The site on this target poses a mixed chemical problem: greasy patches lie among arginines, acidic side chains and polar loops, so a binder must cover hydrophobic surface while also satisfying charge and hydrogen bonds. The target is the arginine repressor from Atopobiaceae, possibly one domain of it, and the binder is a nanobody. Both chains are numbered sequentially, so nanobody positions do not follow a standard antibody scheme.

Target sequence: MKHYTTRQNAIRELIRSNPIRTQRELVALLRERGFSCTQATVSRDTAEMCLRKLSEGTYVLSEDMHLQHMLSEFVISVTAAGNLVVVRCHPGTASAVAFAVDEVKLNFCVGTIAGADTVFLAIDEPAHAQQVCEVIEQLGSIDV

Starting binder sequence: EVQLVESGGGLVQAGGSLRLSCVASGISGLRFGMAWYRQPPGNERDWVATIYNGKTYYADSVKGRFTVSRDNAKNTLYLQMNSLEPEDTATYYCWDGIRRIWGQGTLVTVSS

The two are predicted to dock like this:
Amino acid sequence: MKHYTTRQNAIRELIRSNPIRTQRELVALLRERGFSCTQATVSRDTAEMCLRKLSEGTYVLSEDMHLQHMLSEFVISVTAAGNLVVVRCHPGTASAVAFAVDEVKLNFCVGTIAGADTVFLAIDEPAHAQQVCEVIEQLGSIDV
Amino acid sequence: EVQLVESGGGLVQAGGSLRLSCVASGISGLRFGMAWYRQPPGNERDWVATIYNGKTYYADSVKGRFTVSRDNAKNTLYLQMNSLEPEDTATYYCWDGIRRIWGQGTLVTVSS
């Protein structure tokens, strides 16, 4: 698991909650959160975190982009079933998909098991399974 | 495709209050956040407020006057705007971190 500093964790949150296009914008938002940082520091952070931009020019986390690629290439369907979210995959791809899901660290997901063509996401309560299912479907629709 | 629909804008006197709503179909806010931005006439969009995983953040220009909140059961993001000033005049937009889309905007005009 990649180890992030407190500032780098704030960068992850900001990218997931704001359409950030430039390092200058990122510095400004970090300062609003109380970080005393320079553009040089943030430039190093973006390099260390391997941040990329989507086609529309906003920053995306590498793990989020990777999951989108896996969902678009290998996932057939996503279904809530009790306290499980069931991801149907092309044969032989389920373990790679499960790894990508784990890296995003979805809320309510306590773990995954992969077979040859199926991933089970264990969800803490059945009431949350549909929410997780919808988040996965929405992540798969990001235009990279 | 999910859409975001803002509402609640209008004309208000300085010192007044408005509550903006942003309704999203589907679920949002699970490990991702939502934000309010505003675009004053003739200017670029500026950040106003963000909500992420139960935490809220505000631009200095609105701290103490604006409150962002979310009702997950209704998939609705709110912006309560108090003590409005003419400088708050703008089109207000919501943005959703999961869908990475903007709403259509709602105009707020604050008269002196």
């Amino acid at each position: 698991m990649k180890h992030y500093t407190t500032r780098q964790n704030a960068i992850r949150e900001l990218i997931r909650s704001n359409p950030i296009r430039t390092q200058r914008e990122l510095v400004a938002l970090l300062r609003e959160r109380g970080f005393s940082c320079t553009q040089a520091t943030v430039s190093r952070d973006t390099a260390e975190m391997c941040l990329r931009k989507l086609s529309e020019g906003t920053y995306v986390l590498s793990e989020d982009m990777h999951l989108q690629h896996m969902l678009s290439e290998f996932v057939i369907s996503v279904t809530a079933a009790g306290n499980l979210v069931v991801v149907r995959c092309h044969p032989g791809t389920a373990s790679a998909v499960a790894f990508a899901v784990d890296e995003v660290k979805l809320n309510f997901c306590v773990g995954t098991i992969a077979g040859a063509d199926t991933v089970f996401l264990a969800i803490d309560e059945p009431a949350h399974a549909q929410q997780v299912c919808e988040v996965i479907e929405q992540l798969g629709s990001i235009d990279v | 495709e999910v859409q975001l629909v803002e509402s609640g804008g209008g004309l208000v006197q300085a010192g007044g209050s408005l509550r903006l709503s942003c309704v999203a179909s589907g679920i949002s806010g699970l490990r991702f956040g939502m934000a309010w931005y505003r675009q004053p006439p003739g200017n670029e969009r500026d950040w106003v407020a963000t909500i992420y995983n139960g935490k809220t953040y505000y631009a200095d220009s609105v701290k103490g006057r604006f409150t962002v909140s979310r009702d997950n059961a209704k998939n609705t993001l709110y912006l309560q705007m108090n003590s409005l000033e003419p400088e708050d005049t703008a089109t207000y937009y919501c943005w959703d971190g999961i869908r990475r889309i903007w709403g259509q905007g709602t105009l707020v005009t604050v008269s002196s």

In the starting model, binder CDR1 lay along target residues Arg16, Asp64, Lys105 to Phe108, Val135 and Leu139. CDR2 and nearby framework faced Glu13, Ser17, Asn18, Glu32 and Arg33, while CDR3 reached Ser17 to Pro19, Gln138 and the strand residues Leu54 to Tyr59. Structures and effects on binding alike are a prediction model's plausible guesses; nothing here was measured.

### Design 1: Arg100 to Ile

This replacement fell in binder CDR3. The modelled interface deteriorated greatly, and the running best stayed the starting binder. Arg100 had lain against target Leu54 and Ile142, paired with the opposite charge of Glu56, and hydrogen-bonded to Thr58 and the backbone of Tyr59. With Ile100 the model offered no pose it trusted. Ile is greasy but uncharged, and probably could not replace the polar half of that network.

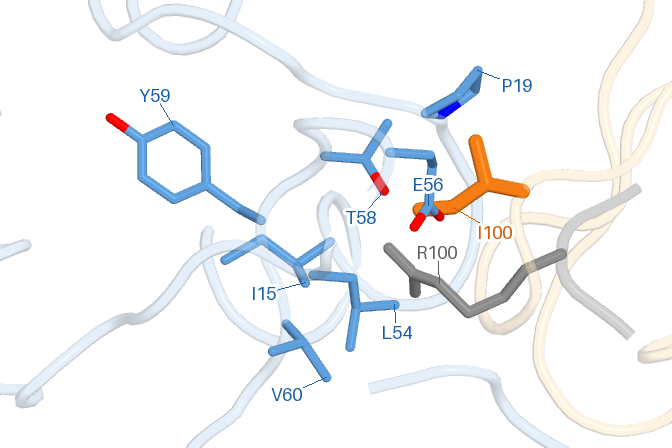
Binder Arg100 to Ile, with the old side chain in gray, the new one in orange and target residues, including Leu54, Glu56, Thr58 and Tyr59, in blue. Only one of the repeated predictions is pictured each time, with dashes for its possible hydrogen bonds; a bond that most other predictions lack is treated as absent in the text.

### Design 2: Leu30 to Ile, Ile98 to Thr, Arg100 to Phe

The first replacement was in CDR1, the other two in CDR3. Together they made the binder far less likely to bind, by the model, and the running best was unchanged. Leu30 had touched target Asn107, Phe108 and Val135, Ile98 had touched Gln138, and Arg100 had held its charged and polar network. None of the new side chains was placed reliably. Phe, like Ile, lacks the charge of Arg100, which may have mattered most, but the three effects cannot be separated.

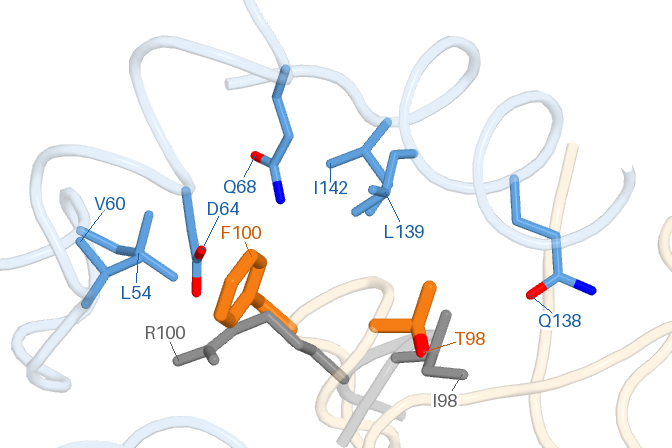
Binder Ile98 to Thr and Arg100 to Phe, near target Leu54, Val60, Gln138 and Ile142.

### Design 3: Ile27 to Phe

This CDR1 replacement was predicted to be neutral, so the running best stayed in place. Ile27 had made only slight contact with target Gln131 and Gln138, and Phe27 made no lasting contact at all. With so little resting on this side chain, a larger one probably had little to change.

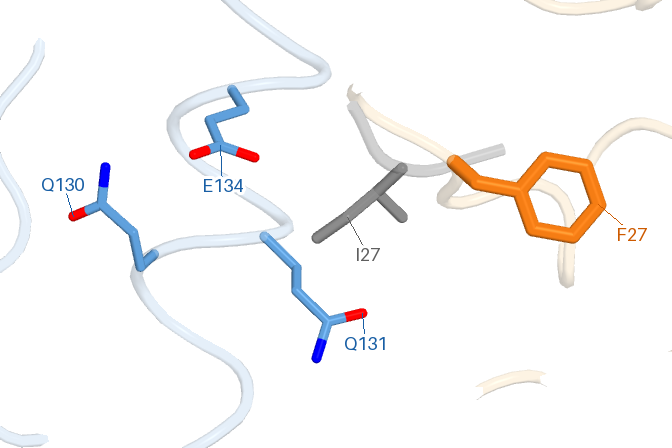
Binder Ile27 to Phe, near target Gln130, Gln131 and Glu134.

### Design 4: Thr50 to Asn, Ile98 to Asn

One replacement was in CDR2, the other in CDR3. The pair left predicted binding about level, and the running best was kept. Thr50 had hydrogen-bonded to target Asn18; Asn50 rested on Ser17 instead. At position 98, contact with Gln138 became a hydrogen bond to it. Binder Tyr52 also gained contact and a hydrogen bond with Arg16, while Arg100 lost Ile142. Gains and losses may have roughly cancelled.

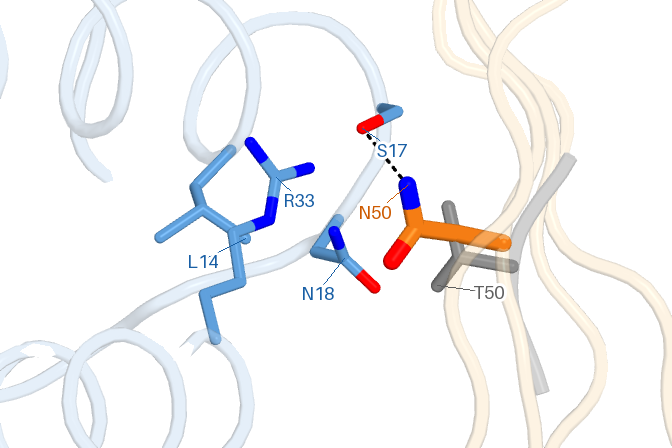
Binder Thr50 to Asn, near target Ser17, Asn18 and Arg33.

### Design 5: Phe32 to Glu, Tyr58 to Asn, Ile98 to Ser

These replacements spanned CDR1, CDR2 and CDR3. The modelled interface deteriorated severely, and the running best did not change. Phe32 had covered target Arg16, Asp64 and Leu139; Tyr58 had only grazed Glu32; Ile98 had touched Gln138. No trustworthy placement emerged for the new side chains. Glu32 could in principle attract Arg16, but it would also bring negative charge toward Asp64, a likely though unproven contributor.

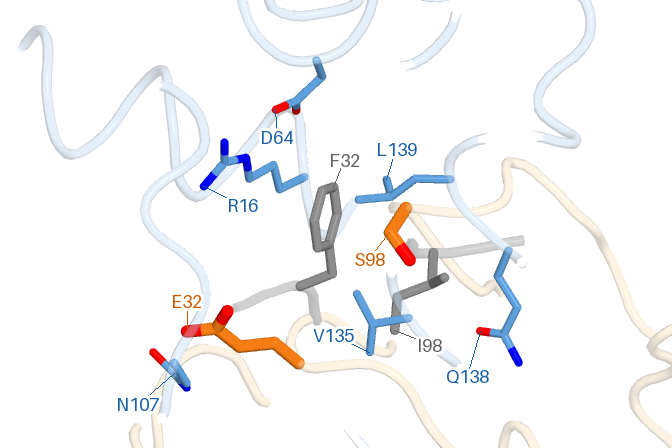
Binder Phe32 to Glu and Ile98 to Ser, near target Arg16, Asp64, Gln138 and Leu139.

### Design 6: Tyr57 to Asp

This CDR2 replacement was predicted to be deleterious, and the running best held. Tyr57 had lain against target Arg33. Asp57 kept that contact and added a salt bridge, yet the prediction still worsened. Elsewhere, binder Arg100 lost Ile142, and Lys55 came near the like charge of Arg33. The contacts do not fully explain the result; losing the broad aromatic ring may have cost more than the new charge pair returned.

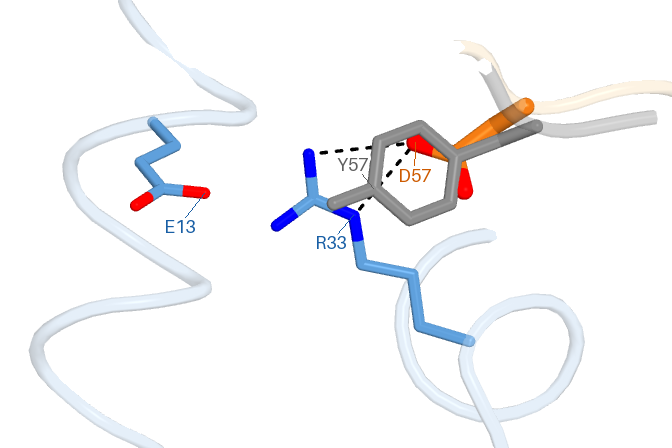
Binder Tyr57 to Asp, near target Glu13 and Arg33.

### Design 7: Ala35 to Asn

Here a small CDR1 residue was exchanged for a larger, polar one. The binder became far less likely to bind, by the model, and the running best remained. Ala35 had lightly touched target Ser17 and Asn18, whereas Asn35 came with no dependable pose. The added bulk may not have fitted there.

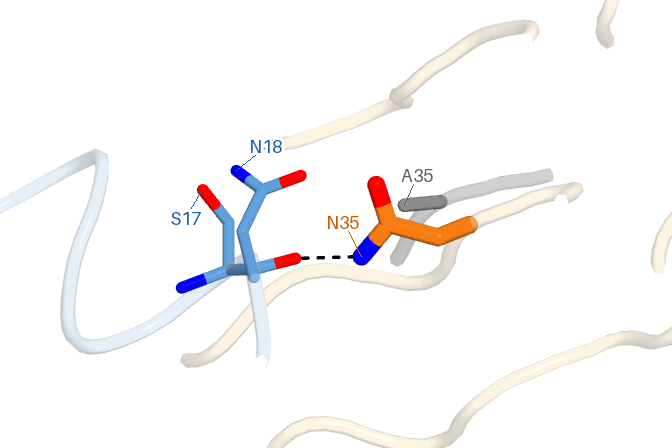
Binder Ala35 to Asn, near target Ser17 and Asn18.

### Design 8: Arg31 to Tyr

The modelled interface improved with this CDR1 replacement, which became the new running best. Arg31 had contacted target Lys105, Leu106 and Asn107 and formed hydrogen bonds to Asn107 and the backbone of Lys105, but it sat near the like charge of Arg16. Tyr31 lay against Leu106, Asn107, Val132 and Val135 and hydrogen-bonded to the backbone of Asn107. Removing a positive charge from beside Arg16 and covering more greasy surface probably helped, although Arg100 lost its contact with Ile142.

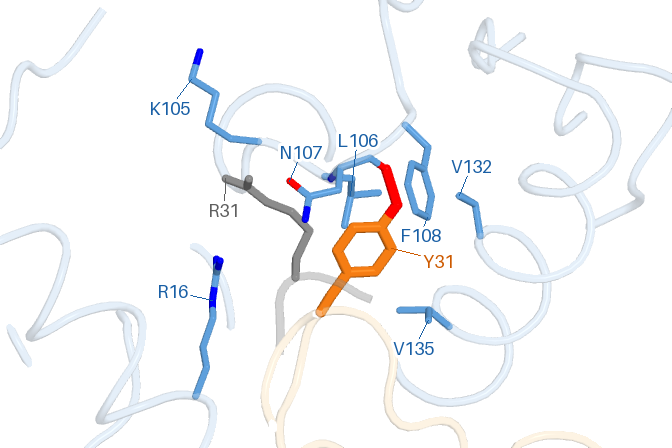
Binder Arg31 to Tyr, near target Arg16, Leu106, Asn107, Val132 and Val135.

### Design 9: Ser28 to Thr, Tyr52 to Phe

These replacements, in CDR1 and CDR2, were together predicted to be neutral; the running best kept Tyr31 and gained neither. Position 28 made only marginal contact with the target before and after. Phe52 still lay against Glu13 and Ser17, as Tyr52 had, while binder Trp47 lost a hydrogen bond to Asn18. The preserved aromatic ring may account for the small effect at position 52.

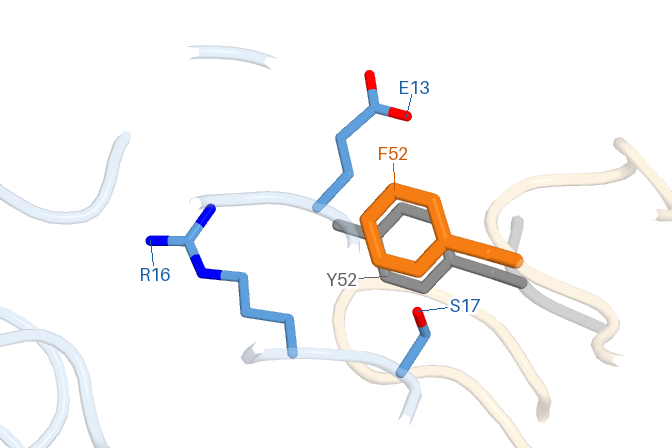
Binder Tyr52 to Phe, near target Glu13, Arg16 and Ser17.

### Design 10: Tyr52 to Phe, Tyr57 to Phe

Two CDR2 tyrosines gave up their hydroxyl groups. Predicted binding was essentially unaltered, and the running best stayed as it was. Phe52 kept target Glu13 and Ser17, Phe57 kept Arg33, and Trp47 again lost its hydrogen bond to Asn18. The aromatic rings apparently matter more here than the hydroxyls.

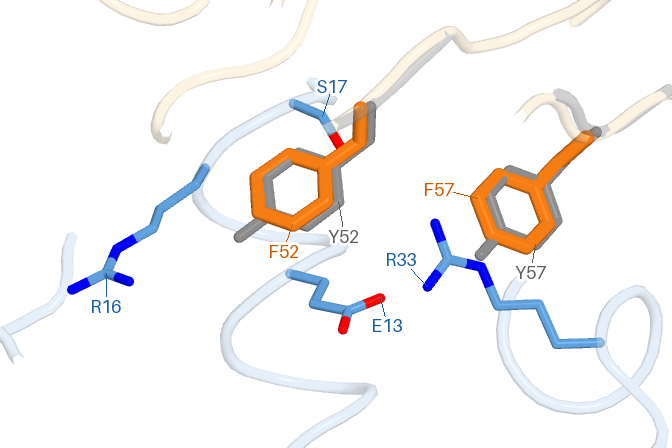
Binder Tyr52 to Phe and Tyr57 to Phe, near target Glu13, Ser17 and Arg33.

### Design 11: Gly26 to Ile, Leu30 to Phe

Both replacements enlarged side chains in CDR1. The pair was predicted to be beneficial and was carried forward as the running best. Gly26 had made a backbone hydrogen bond to target Gln138; Ile26 rested on that residue instead. Leu30 had touched Phe108, Gln131 and Val135, and Phe30 kept these while adding Asn107 and Val132. Wider greasy coverage is a plausible reason, but the two contributions were not separated.

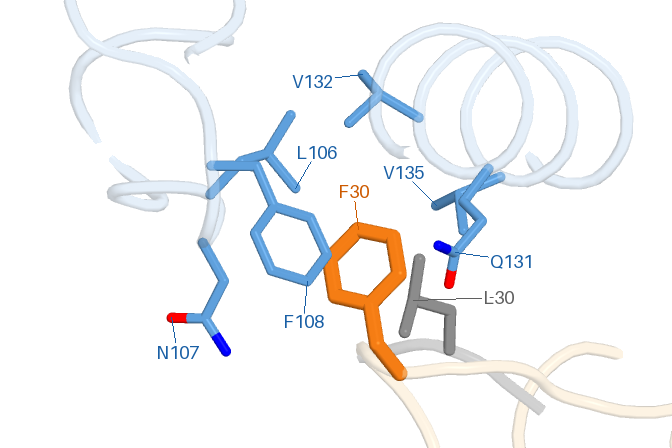
Binder Leu30 to Phe, near target Asn107, Phe108, Gln131, Val132 and Val135.

### Design 12: Phe30 to Gly, Tyr31 to Arg, Arg99 to Thr

Two CDR1 replacements, one restoring Arg31, were joined by one in CDR3. The modelled interface improved again, and all three entered the running best. Phe30 gave up its broad greasy contact, leaving Gly30 just grazing target Asn107. Tyr31 had touched Arg16, Val104, Leu106 and Val135 and hydrogen-bonded to Arg16 and Asp64; Arg31 made a backbone hydrogen bond to Arg16 and lay against Lys105. Position 99 exchanged a hydrogen bond to Ser141 for contact with Gln138. Meanwhile Val2 gained Glu134, Ile26 gained Val135, and Phe32 exchanged Leu139 for Val104. These contacts do not clearly explain the gain, and no single replacement can be credited.

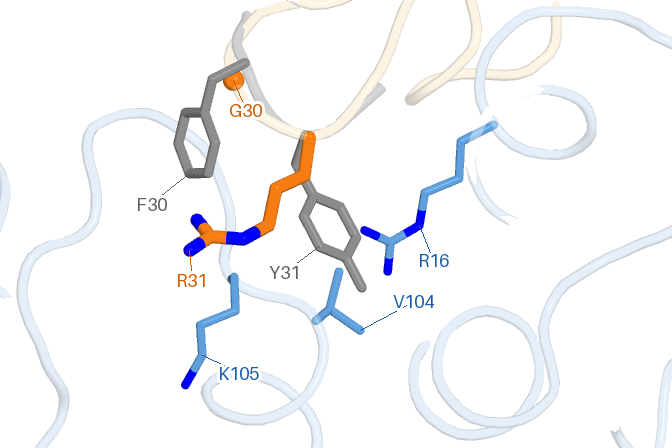
Binder Phe30 to Gly and Tyr31 to Arg, near target Arg16, Val104 and Lys105.

### Design 13: Phe32 to Glu, Ile98 to Phe

This pair, in CDR1 and CDR3, was predicted to be strongly deleterious, so the running best was retained. Phe32 had lain against target Arg16, Asp64 and Val104. Glu32 kept Arg16 but lost Val104 and stood near the like charge of Asp64. Phe98 kept Val135 and Leu139 but lost Leu106. New backbone hydrogen bonds from Ser28 and Gly29 to Asn107 did not rescue the prediction. The negative charge beside Asp64 is a likely cause, though Phe98 may share it.

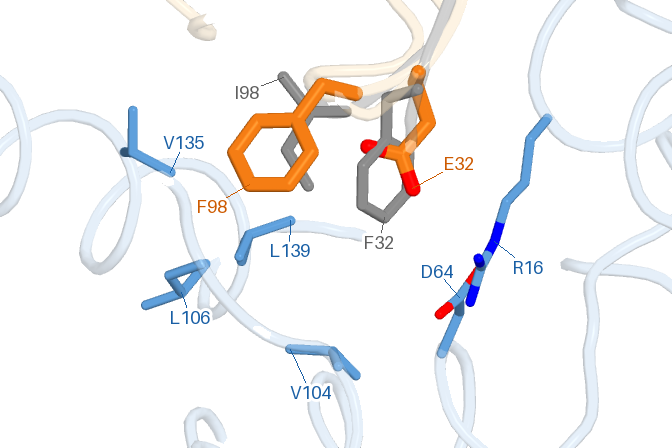
Binder Phe32 to Glu and Ile98 to Phe, near target Arg16, Asp64, Val104 and Leu106.

### Design 14: Ile26 to Val, Arg100 to Lys

The replacements were in CDR1 and CDR3. By the model, the binder was less likely to bind, and the running best stood. Val26 kept Ile26's contacts with target Gln131 and Val135. Arg100 had touched Leu54 and Val60 and hydrogen-bonded to Thr58 and the backbone of Tyr59; Lys100 retained only Leu54. Lys preserves the positive charge, so the lost hydrogen bonds probably mattered, though the pair was not separated.

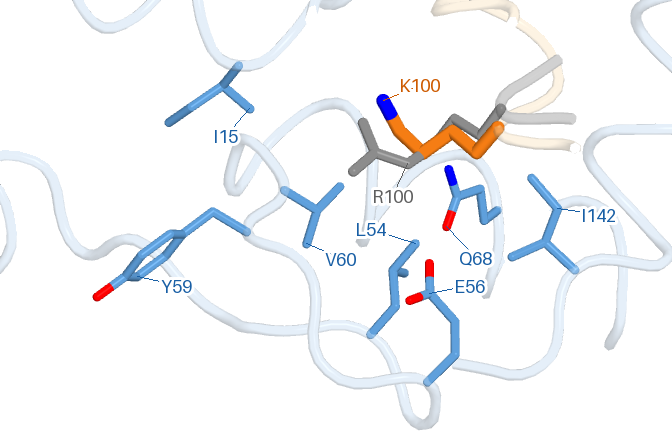
Binder Arg100 to Lys, near target Leu54, Glu56, Tyr59 and Val60.

### Design 15: Trp95 to Tyr

This CDR3 replacement had almost no predicted effect, and the running best was left alone. Tyr95 kept all of Trp95's contacts, with target Ser17, Asn18 and Pro19. Gly29 and Gly33 gained backbone hydrogen bonds to Asn107 and Ser17, while Phe32 lost Asp64 and Ile98 lost Leu139. A smaller aromatic ring seems to suffice here.

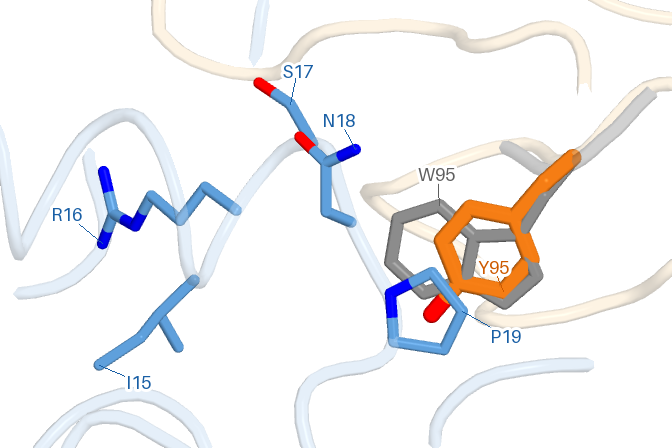
Binder Trp95 to Tyr, near target Ser17, Asn18 and Pro19.

### Design 16: Phe32 to Leu

A greasy CDR1 side chain remained greasy but lost its ring. The modelled interface deteriorated greatly, and the running best persisted. Phe32 had touched target Arg16, Asp64 and Val104; Leu32 reached only Arg16. Arg31 also came near the like charge of Arg16, and Ile98 lost Val135. Leu probably lacks the flat breadth needed to span this spot.

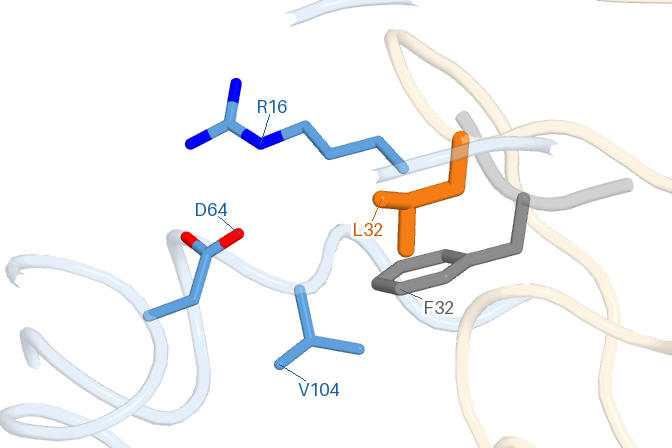
Binder Phe32 to Leu, near target Arg16, Asp64 and Val104.

### Design 17: Gly33 to Ala, Ile51 to Leu

These replacements, in CDR1 and CDR2, were jointly predicted to be highly deleterious, leaving the running best in force. Gly33 had shared a backbone-to-backbone hydrogen bond with target Arg16; Ala33 lost it and lay against Ser17. Position 51 had no lasting target contact either way. Phe32 also lost Arg16, and Arg31 moved near its like charge, although Arg100 regained a salt bridge with Glu56. Even a methyl group may crowd position 33, but Leu51 cannot be excluded as a contributor.

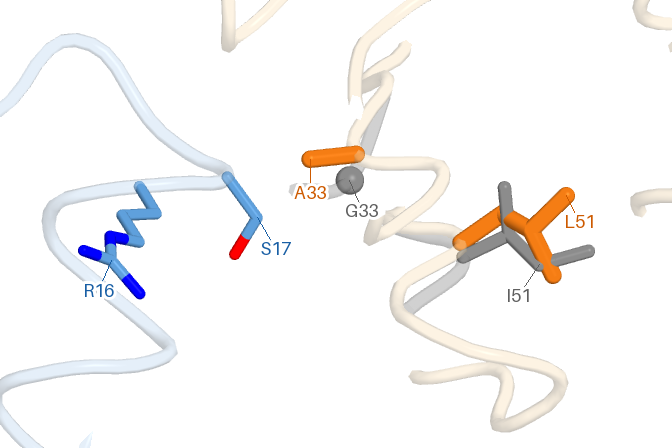
Binder Gly33 to Ala and Ile51 to Leu, near target Arg16 and Ser17.

### The overall best

The overall best was the twelfth design, predicted to bind far better than the starting binder. It differed from the start by Gly26 to Ile, Leu30 to Gly and Arg99 to Thr; position 31 had returned to Arg.

Final binder sequence: EVQLVESGGGLVQAGGSLRLSCVASIISGGRFGMAWYRQPPGNERDWVATIYNGKTYYADSVKGRFTVSRDNAKNTLYLQMNSLEPEDTATYYCWDGITRIWGQGTLVTVSS

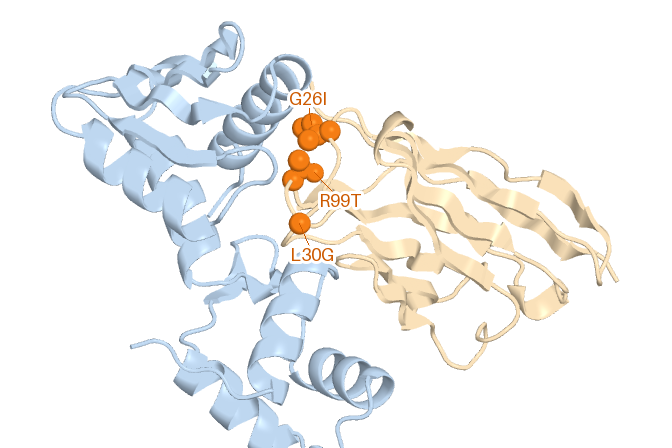
The whole final complex, with the target in pale blue, the binder in pale orange and the side chains that differ from the start as orange spheres.

### What this target wants from a binder

The predictions favor Arg at binder position 100, where charge and hydrogen bonds meet target Leu54 to Val60. Ile alone was strongly disfavored; Phe and Lys also fared badly, though in combinations. Position 32 favors Phe against Arg16, Asp64 and Val104: Leu alone failed there by the model, and both combinations placing Glu near Asp64 were strongly disfavored.

Aromatic side chains suit positions 52, 57 and 95, facing Glu13 and Ser17, Arg33, and Ser17 to Pro19 respectively. Phe appeared tolerated at 52 and 57, and Tyr at 95, while Asp at 57 was disfavored despite its salt bridge. Small residues are favored at 35, where Asn did badly, and probably at 33, where Ala was tested only alongside another change.

Other lessons are less settled. Ile26, Gly30, Arg31 and Thr99 belong to the best predicted combination, but their separate merits are unknown, and Tyr31 beat Arg31 in the earlier setting. Position 98 accepted Asn in one neutral pair, while Thr, Ser and Phe appeared only in combinations that did poorly. Overall, the predictions favor keeping the Arg100 network and the aromatic contacts, and avoiding negative charge beside Asp64, positive charge crowding Arg16, and added bulk where the backbone runs close to the target.